# Recognition of an Ead/Ea22-like protein by an antibody Fv

Target, an Ead/Ea22-like family protein from Grisebachstrassevirus: MTEEELEKIRKVAASAAKGPWKVGRDKWGNLIVYSPSIRNGMNNGGEIAELEFTTTQVDDANFIANARQDIPKLLDEIERLNSIIRELK

Starting Fv, with heavy (HC) and light (LC) chains each numbered sequentially: VH: EVQLVQSGPEVKKPGASIKVSCRASGYTFTRYLITWVRQAPGQGLEWMGWIYSYNGLTNSAQKFQGRVTMTTDTSTSTAYMEVRSLRSDDTAVYYCARRPVRSSLEPKEDYWGQGTLVTVSS VL: DIVMTQSPLSLPVTLGQPASISCRSSRGDPYTDDDTYVNWFQQRPGQSPRRLIHNAVYRDSGVPDRFSGSGSRTDFTLKISRVEAEDVGVYYCMQLLYLSYTFGQGTKVEIK

Here is the predicted structure of the unmutated complex.
Amino acid sequence: MTEEELEKIRKVAASAAKGPWKVGRDKWGNLIVYSPSIRNGMNNGGEIAELEFTTTQVDDANFIANARQDIPKLLDEIERLNSIIRELK
Amino acid sequence: EVQLVQSGPEVKKPGASIKVSCRASGYTFTRYLITWVRQAPGQGLEWMGWIYSYNGLTNSAQKFQGRVTMTTDTSTSTAYMEVRSLRSDDTAVYYCARRPVRSSLEPKEDYWGQGTLVTVSS
Amino acid sequence: DIVMTQSPLSLPVTLGQPASISCRSSRGDPYTDDDTYVNWFQQRPGQSPRRLIHNAVYRDSGVPDRFSGSGSRTDFTLKISRVEAEDVGVYYCMQLLYLSYTFGQGTKVEIK
């Protein structure tokens, strides 16, 4: 968990499509992860990922969508904690 | 051309079982669900379940769980729906229909079988 | 479980006049962030069902433009702007909820 590893993760997150990501359906009713910022109509557009039809489909979609929001939050918390540690040293 | 051709009408006695077939052609069978819907005489449409031959997944309405078995034979592109322990209120026309599971990969056109009348009487 | 409630259940209409069918879902989709996914079907006498509208508002290919769908959340409407004789039949709304389908009771459209 080096500073280099954290910066790499932050760069990947910053380069991906704008969040938040959400779980929804396309206009044919198939489950997707989408970005509201690029959606264009009722259940149309903005697709980030199409999910395989499995027993865990909804849970997989929620994990993917929430990761878009959660990873930057975790990185910010790690930076906050690292700053506290630096102040104690 | 896409076709779903179902087996012919049948008459059964209470307590028997029925296996309705739905032969698909004109598309890649393993890329779609086969959905089963029935309609009792003079009544509305009732969803029974679906089967996805690619990975073997099925789902059935709670009302039919324990009595209905759905299977496929991918070598003949045929779906089967079996109802066991038939009762007179299982008299209905049974339909198969296809549904795509991946919007990016498949045509999305609506296709239904012609229906199979199953009559349950003494 | 979801209940789809159609109104009216019987709809006699005059040729050339508009018709409107409403459908209400007892709840939205708890598994996604989107509105309820609803399709509309037509069943002419003696025929298999035919999808007219997918995703509440999108007309299927080959469906005449006198058919239109609207609505969101839990309330949906199918409209026929000018009823023709070939429009006689029963109309169903259907909700896709996660892995299951639920049909409304049907609305029988007749020419009076």

All structures and binding effects described here are model predictions, not experimental findings.

## Variant 1

Predicted affinity after HC S104K + LC D34S + LC V57F was reduced. In the starting design, the first parent, HC Ser104 hydrogen-bonded to target Glu50, LC Val57 grazed target Met42, and LC Asp34 had a hydrogen bond to target Tyr34 and a salt bridge to target Arg39. Serine cannot supply that charge pairing, but the variant had no reliable pose from which to assign a cause.

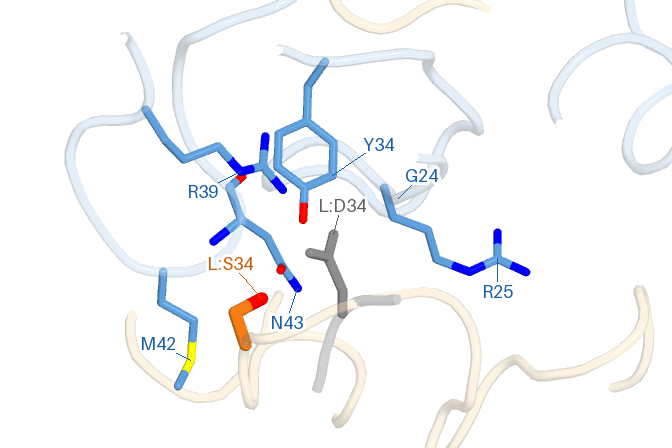
LC D34S overlaid on the parent's pose near target Tyr34, Arg39 and Asn43, with the old side chain gray, the new one orange and target residues blue. The close-ups each come from a single predicted structure, whose polar contacts are dashed; some don't hold up in repeat predictions, and the text doesn't count them.

## Variant 2

For HC Y54K + HC T58E, the predicted call was essentially no change in binding. In CDR-H2, Lys54 formed a salt bridge with target Glu52, which the tyrosine had only brushed, while position 58 had no consistent contact either way. The new ion pair brought no evident net gain, and the parent was kept.

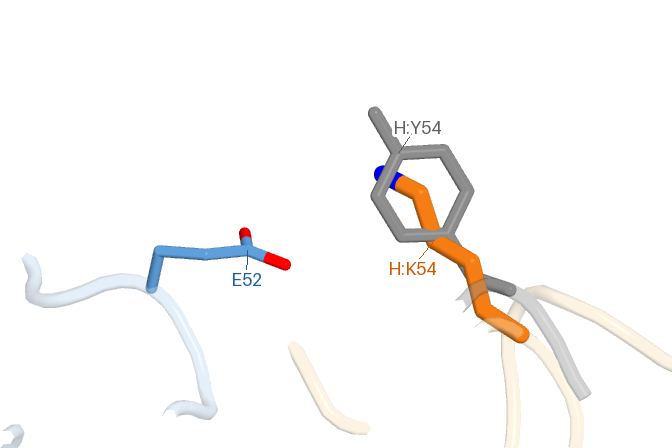
HC Y54K beside target Glu52.

## Variant 3

HC S104Y + LC T32G left predicted target engagement comparable to the parent's. HC Tyr104 lost the serine's bonds to target Glu50, and LC Gly32 gave up the threonine's packing on target Val23 and Gly24. HC Ser103 gained a hydrogen bond to the same glutamate, possibly compensating. The parent stayed.

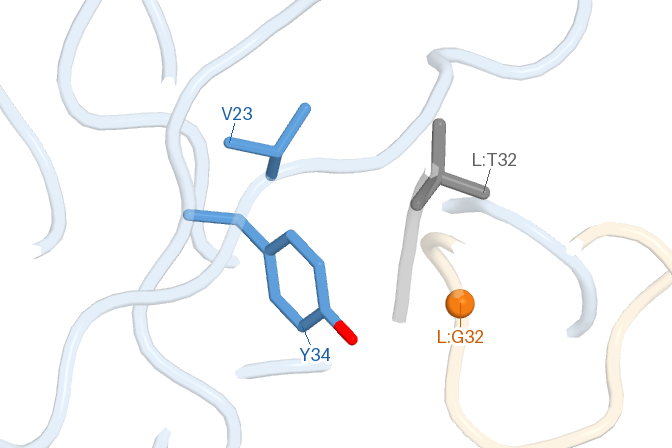
LC T32G near target Val23 and Tyr34, with the old binder overlaid on the new pose.

## Variant 4

Modelled affinity after HC S103D + LC Y37A fell, and no dependable pose emerged. LC Tyr37, in CDR-L1, had packed on target Arg25, Lys27, Trp28 and Gly29 and hydrogen-bonded to the backbone of the last three, a reach that alanine lacks. HC Ser103 had bonded to target Asp26, Asn30 and Glu50, so an aspartate there may also have met charge repulsion.

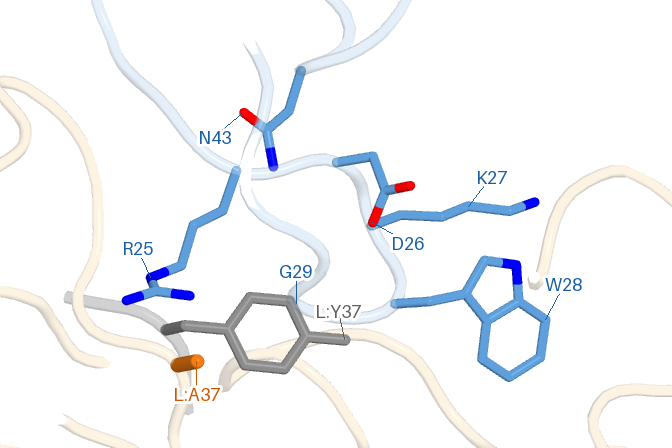
LC Y37A beside target Arg25 through Gly29.

## Variant 5

The call on HC Y54K + HC R102S + HC L105V was enhanced predicted binding, and this variant became the parent. In CDR-H3, Ser102 only skimmed target Asn30 and Glu50, giving up the arginine's packing on Glu50 and salt bridge to Glu52. HC Lys54 found no stable partner this time, and HC position 105 still had none.

HC Arg99 shifted a backbone bond from target Gly29 to Trp28, and HC Ser103 traded a bond to target Asp26 for one to Glu50. Removing bulk may have let the loop settle differently, although no single replacement could be credited.

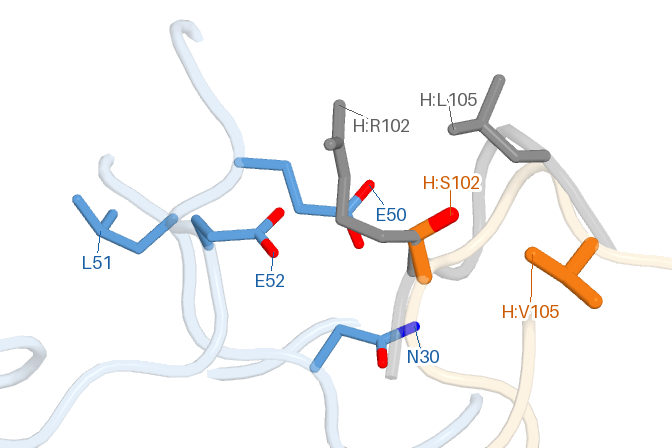
HC R102S + HC L105V near target Asn30, Glu50 and Glu52.

## Variant 6

The computed effect of LC D33I + LC Y58T + LC L96I was a large drop in engagement, with no credible pose. In the parent, LC Asp33 formed a salt bridge with target Lys22, LC Tyr58 lay against target Lys27, and LC Leu96 packed on target Arg25 and Gly29. All three new side chains branch at the β-carbon, and the lost polarity or the altered shapes could have been responsible.

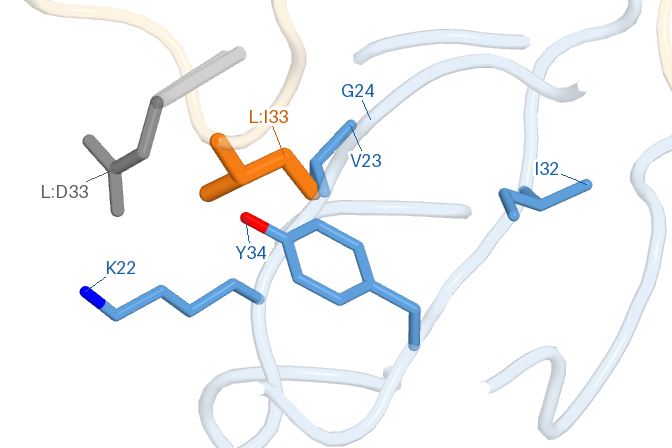
LC D33I overlaid on the parent's pose near target Lys22, Val23 and Tyr34.

## Variant 7

Predicted affinity after HC Y52H + LC D35E improved, and both replacements were carried forward. HC His52 kept the tyrosine's packing on target Phe53 without its hydrogen bond to Glu52, while LC Glu35 lost the aspartate's contact with target Met42.

These losses did not explain the gain. Nearby rearrangement may have contributed: LC Asp33 took over from LC Asp34 in bonding to target Tyr34, and LC Tyr98 gained a hydrogen bond to target Asp59.

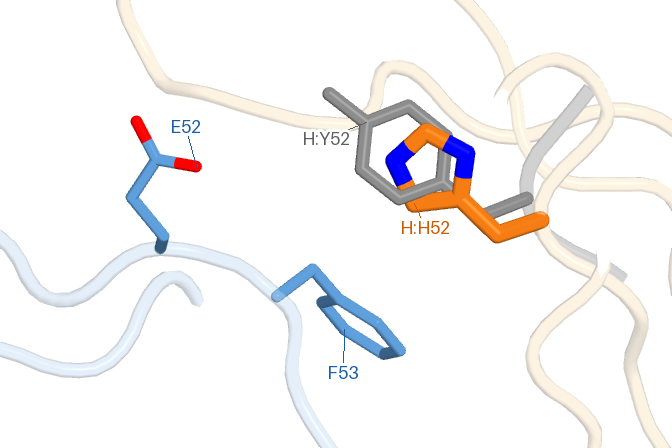
HC Y52H beside target Glu52 and Phe53.

## Variant 8

HC H52Y + HC D110E drew a prediction of reduced binding. The restored tyrosine packed on target Phe53 as histidine had, and HC position 110 remained without a lasting contact. Bonds from HC Arg99 to target Asn30 and from LC Tyr98 to target Asp59 disappeared. This agreed with a preference for the smaller ring at HC position 52, though the second replacement left that unproven.

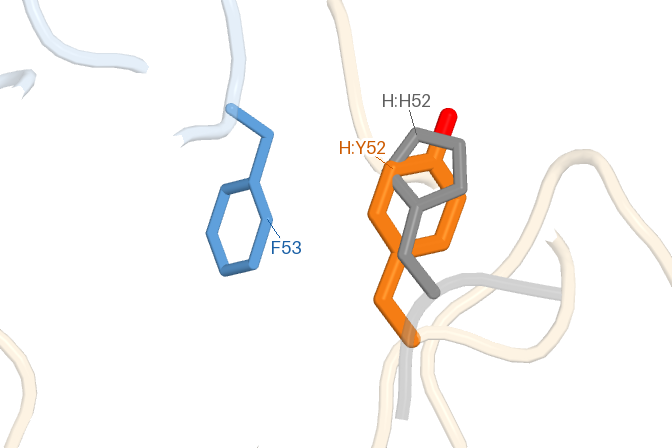
HC H52Y beside target Phe53.

## Variant 9

With LC N55D + LC Y98K, modelled engagement was far below the parent's. LC Asn55 had packed on target Lys27. LC Tyr98, in CDR-L3, had packed on target Val58 and hydrogen-bonded to Asp59 and, through its backbone, to Arg25. Both new charges looked complementary to their neighbours, yet no trustworthy pose resulted. Charge matching may have been a poor substitute for the existing fit.

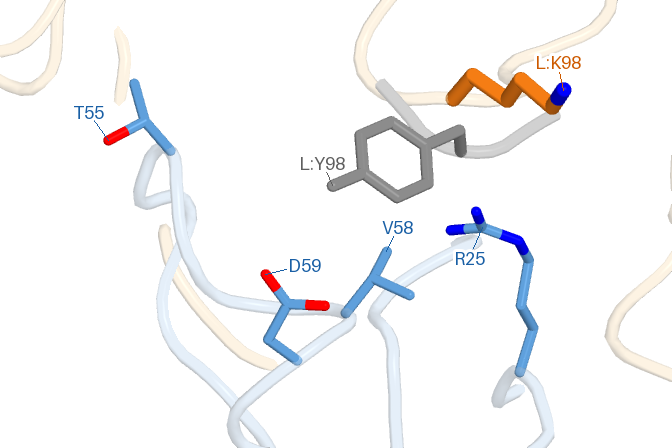
LC Y98K near target Arg25, Val58 and Asp59.

## Variant 10

Expected affinity after LC Y37L + LC Y98R declined. LC Arg98 retained packing on target Val58 and formed a salt bridge with Asp59, but lost the backbone bond to Arg25. LC Leu37 reached only target Arg25 and Gly29, abandoning the Lys27–Trp28 loop and all the tyrosine's hydrogen bonds. New salt bridges, including others from LC Asp29 and LC Glu35, apparently could not make up the difference.

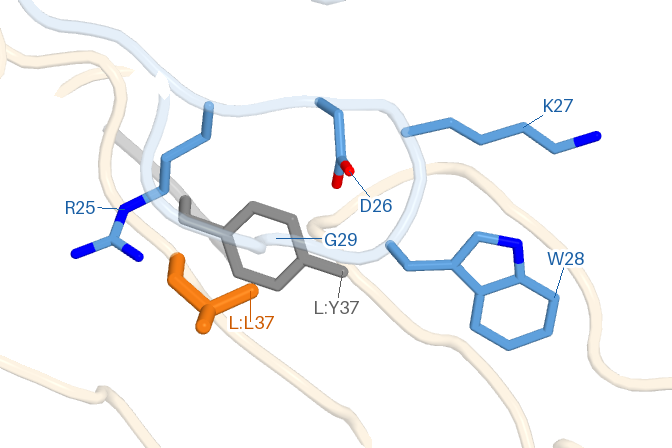
LC Y37L beside target Arg25 through Gly29.

## Variant 11

For HC S102E + LC D33K, the predicted call was sharply reduced binding, with the pose unresolved. LC Asp33 had paired with target Lys22 and hydrogen-bonded to target Val23 and Tyr34, whereas HC Ser102 lay at the edge of target Glu50. Each replacement plausibly set like charges together, lysine by lysine and glutamate by glutamate.

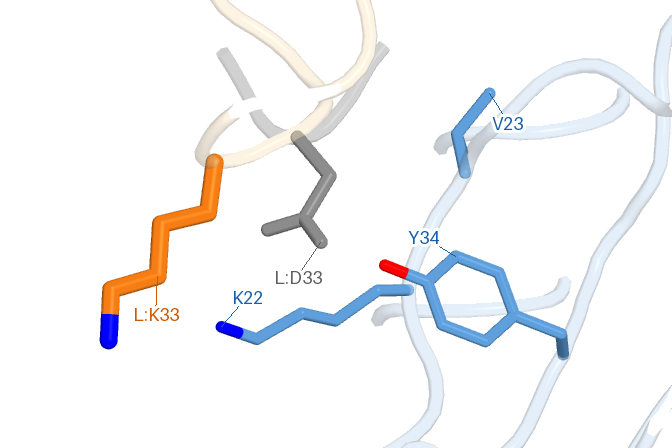
LC D33K overlaid on the parent's pose near target Lys22, Val23 and Tyr34.

## Variant 12

HC H52A + HC R99K + LC Y37F lowered predicted engagement relative to the parent. HC Ala52 no longer reached target Phe53, and HC Lys99 kept the bond to the target Trp28 backbone but lost the one to Asn30. LC Phe37 preserved all the tyrosine's packing yet made none of its hydrogen bonds to the target backbone. Those bonds evidently needed the hydroxyl, although its share of the decline was not isolated.

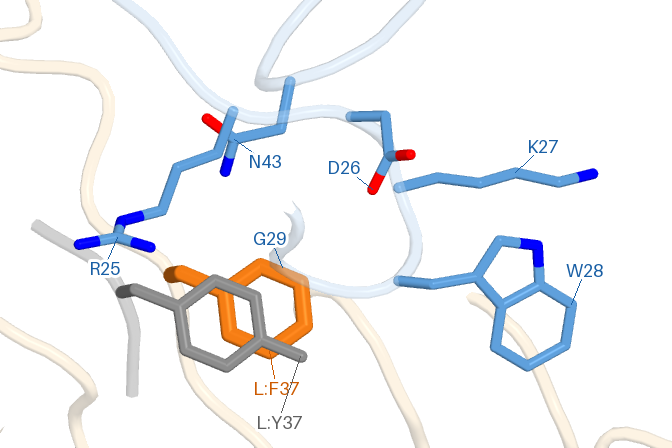
LC Y37F beside target Arg25 through Gly29.

## Variant 13

Computed affinity after LC D33N + LC A56I rose, making this variant the parent. LC Asn33 only grazed target Lys22, surrendering the aspartate's salt bridge and hydrogen bonds, so these were dispensable in this setting. In CDR-L2, Ile56 had no persistent contact, like the alanine before it.

The benefit may have been indirect. The flanking LC Asn55 and LC Val57 gained a hydrogen bond to target Asn43 and packing on target Met42, respectively, and LC Glu35 picked up a bond to target Tyr34.

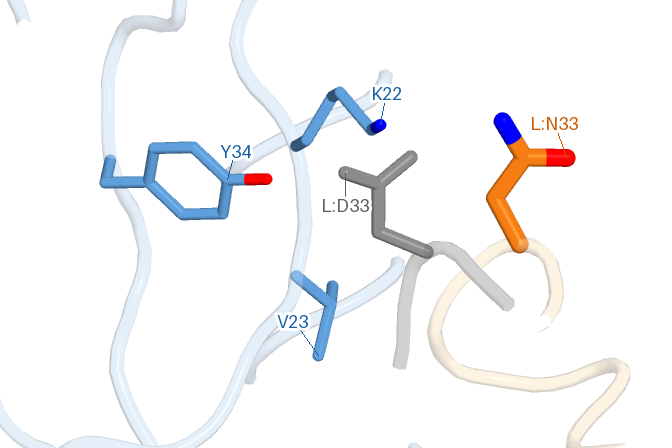
LC D33N near target Lys22, Val23 and Tyr34.

## Variant 14

HC L57Y + HC T58S was predicted to do little to binding, and the parent was retained. In CDR-H2, Leu57 had packed on target Thr54 and Thr55, whereas tyrosine covered only Thr54. HC position 58 brushed target Thr55 with either side chain. This part of the interface appeared tolerant of changes in size.

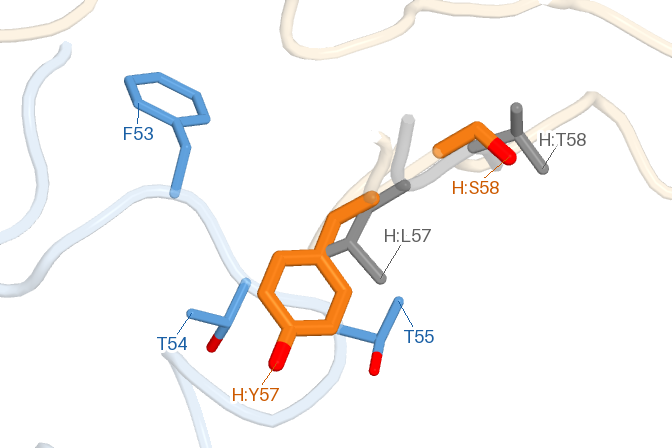
HC L57Y + HC T58S near target Phe53, Thr54 and Thr55.

## Variant 15

The modelled effect of HC S102Q + LC Y37L on engagement was a steep reduction. HC Gln102 extended toward target Glu52 but, like serine, made only glancing contacts. LC Leu37 again lost the backbone hydrogen bonds and the packing on target Lys27 and Trp28, while LC His54 also lost contact with that lysine. A loosened hold on this loop was a likely contributor.

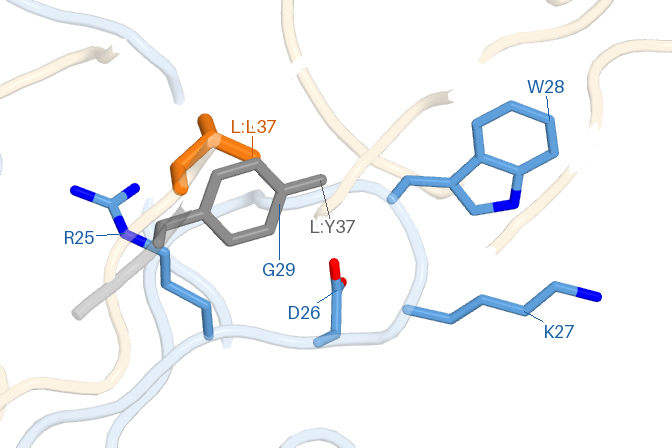
LC Y37L alongside target Arg25, Lys27, Trp28 and Gly29.

## Variant 16

Predicted affinity after HC R99Y + HC S102Y was reduced. HC Arg99 had hydrogen-bonded to target Asn30 and the backbone of Trp28 and Gly29. Tyrosine, lacking the several donors of a guanidinium group, merely brushed Trp28. HC Tyr102 added nothing to the serine's faint contacts, leaving the lost arginine bonds as the more apparent explanation.

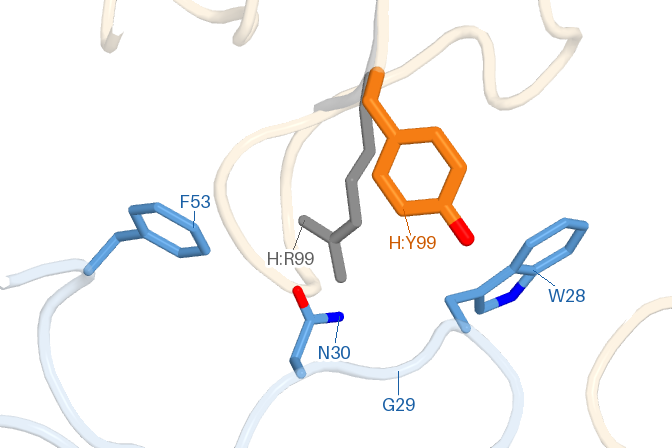
HC R99Y near target Trp28, Gly29 and Asn30.

## The final design and what the predictions favored

Variant 13 was the best design overall, carrying HC Y52H + Y54K + R102S + L105V and LC D33N + D35E + A56I. Its predicted binding was far better than that of the starting Fv, with moderate confidence in the modelled interface.

Final sequence: VH: EVQLVQSGPEVKKPGASIKVSCRASGYTFTRYLITWVRQAPGQGLEWMGWIHSKNGLTNSAQKFQGRVTMTTDTSTSTAYMEVRSLRSDDTAVYYCARRPVSSSVEPKEDYWGQGTLVTVSS VL: DIVMTQSPLSLPVTLGQPASISCRSSRGDPYTNDETYVNWFQQRPGQSPRRLIHNIVYRDSGVPDRFSGSGSRTDFTLKISRVEAEDVGVYYCMQLLYLSYTFGQGTKVEIK

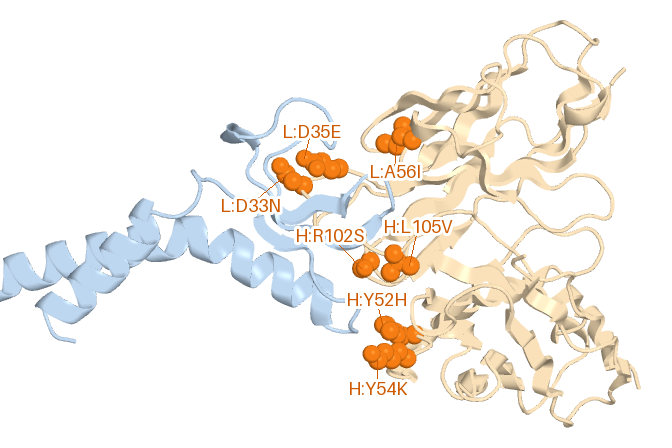
The whole final complex, with the target pale blue, the binder pale orange and side chains that differ from the start as orange spheres.

The predictions favored a firm hold on target Arg25 through Asn30. LC position 37 called for tyrosine, with a ring for packing and a hydroxyl for the target backbone, and HC position 99 for arginine's multiple hydrogen-bond donors. Every variant that replaced either fared worse, though always with other replacements present. HC Lys108, LC His54 and LC Tyr58 added packing on the target's Lys27–Trp28 loop.

Around this centre, the models favored hydrophobic cover for target Phe53 from HC Leu33 and HC Trp50, and a tyrosine at LC position 98 spanning target Arg25, Val58 and Asp59. Small, neutral polar residues suited HC positions 102 and 103 near target Glu50, and asparagine suited LC positions 33 and 55. Histidine at HC position 52 was preferred tentatively.

The predictions argued against acids in CDR-H3 near target Glu50, lysine or isoleucine at LC position 33, and trading packed, hydrogen-bonded side chains for charge alone. Two of the three improvements came with the loss of a salt bridge.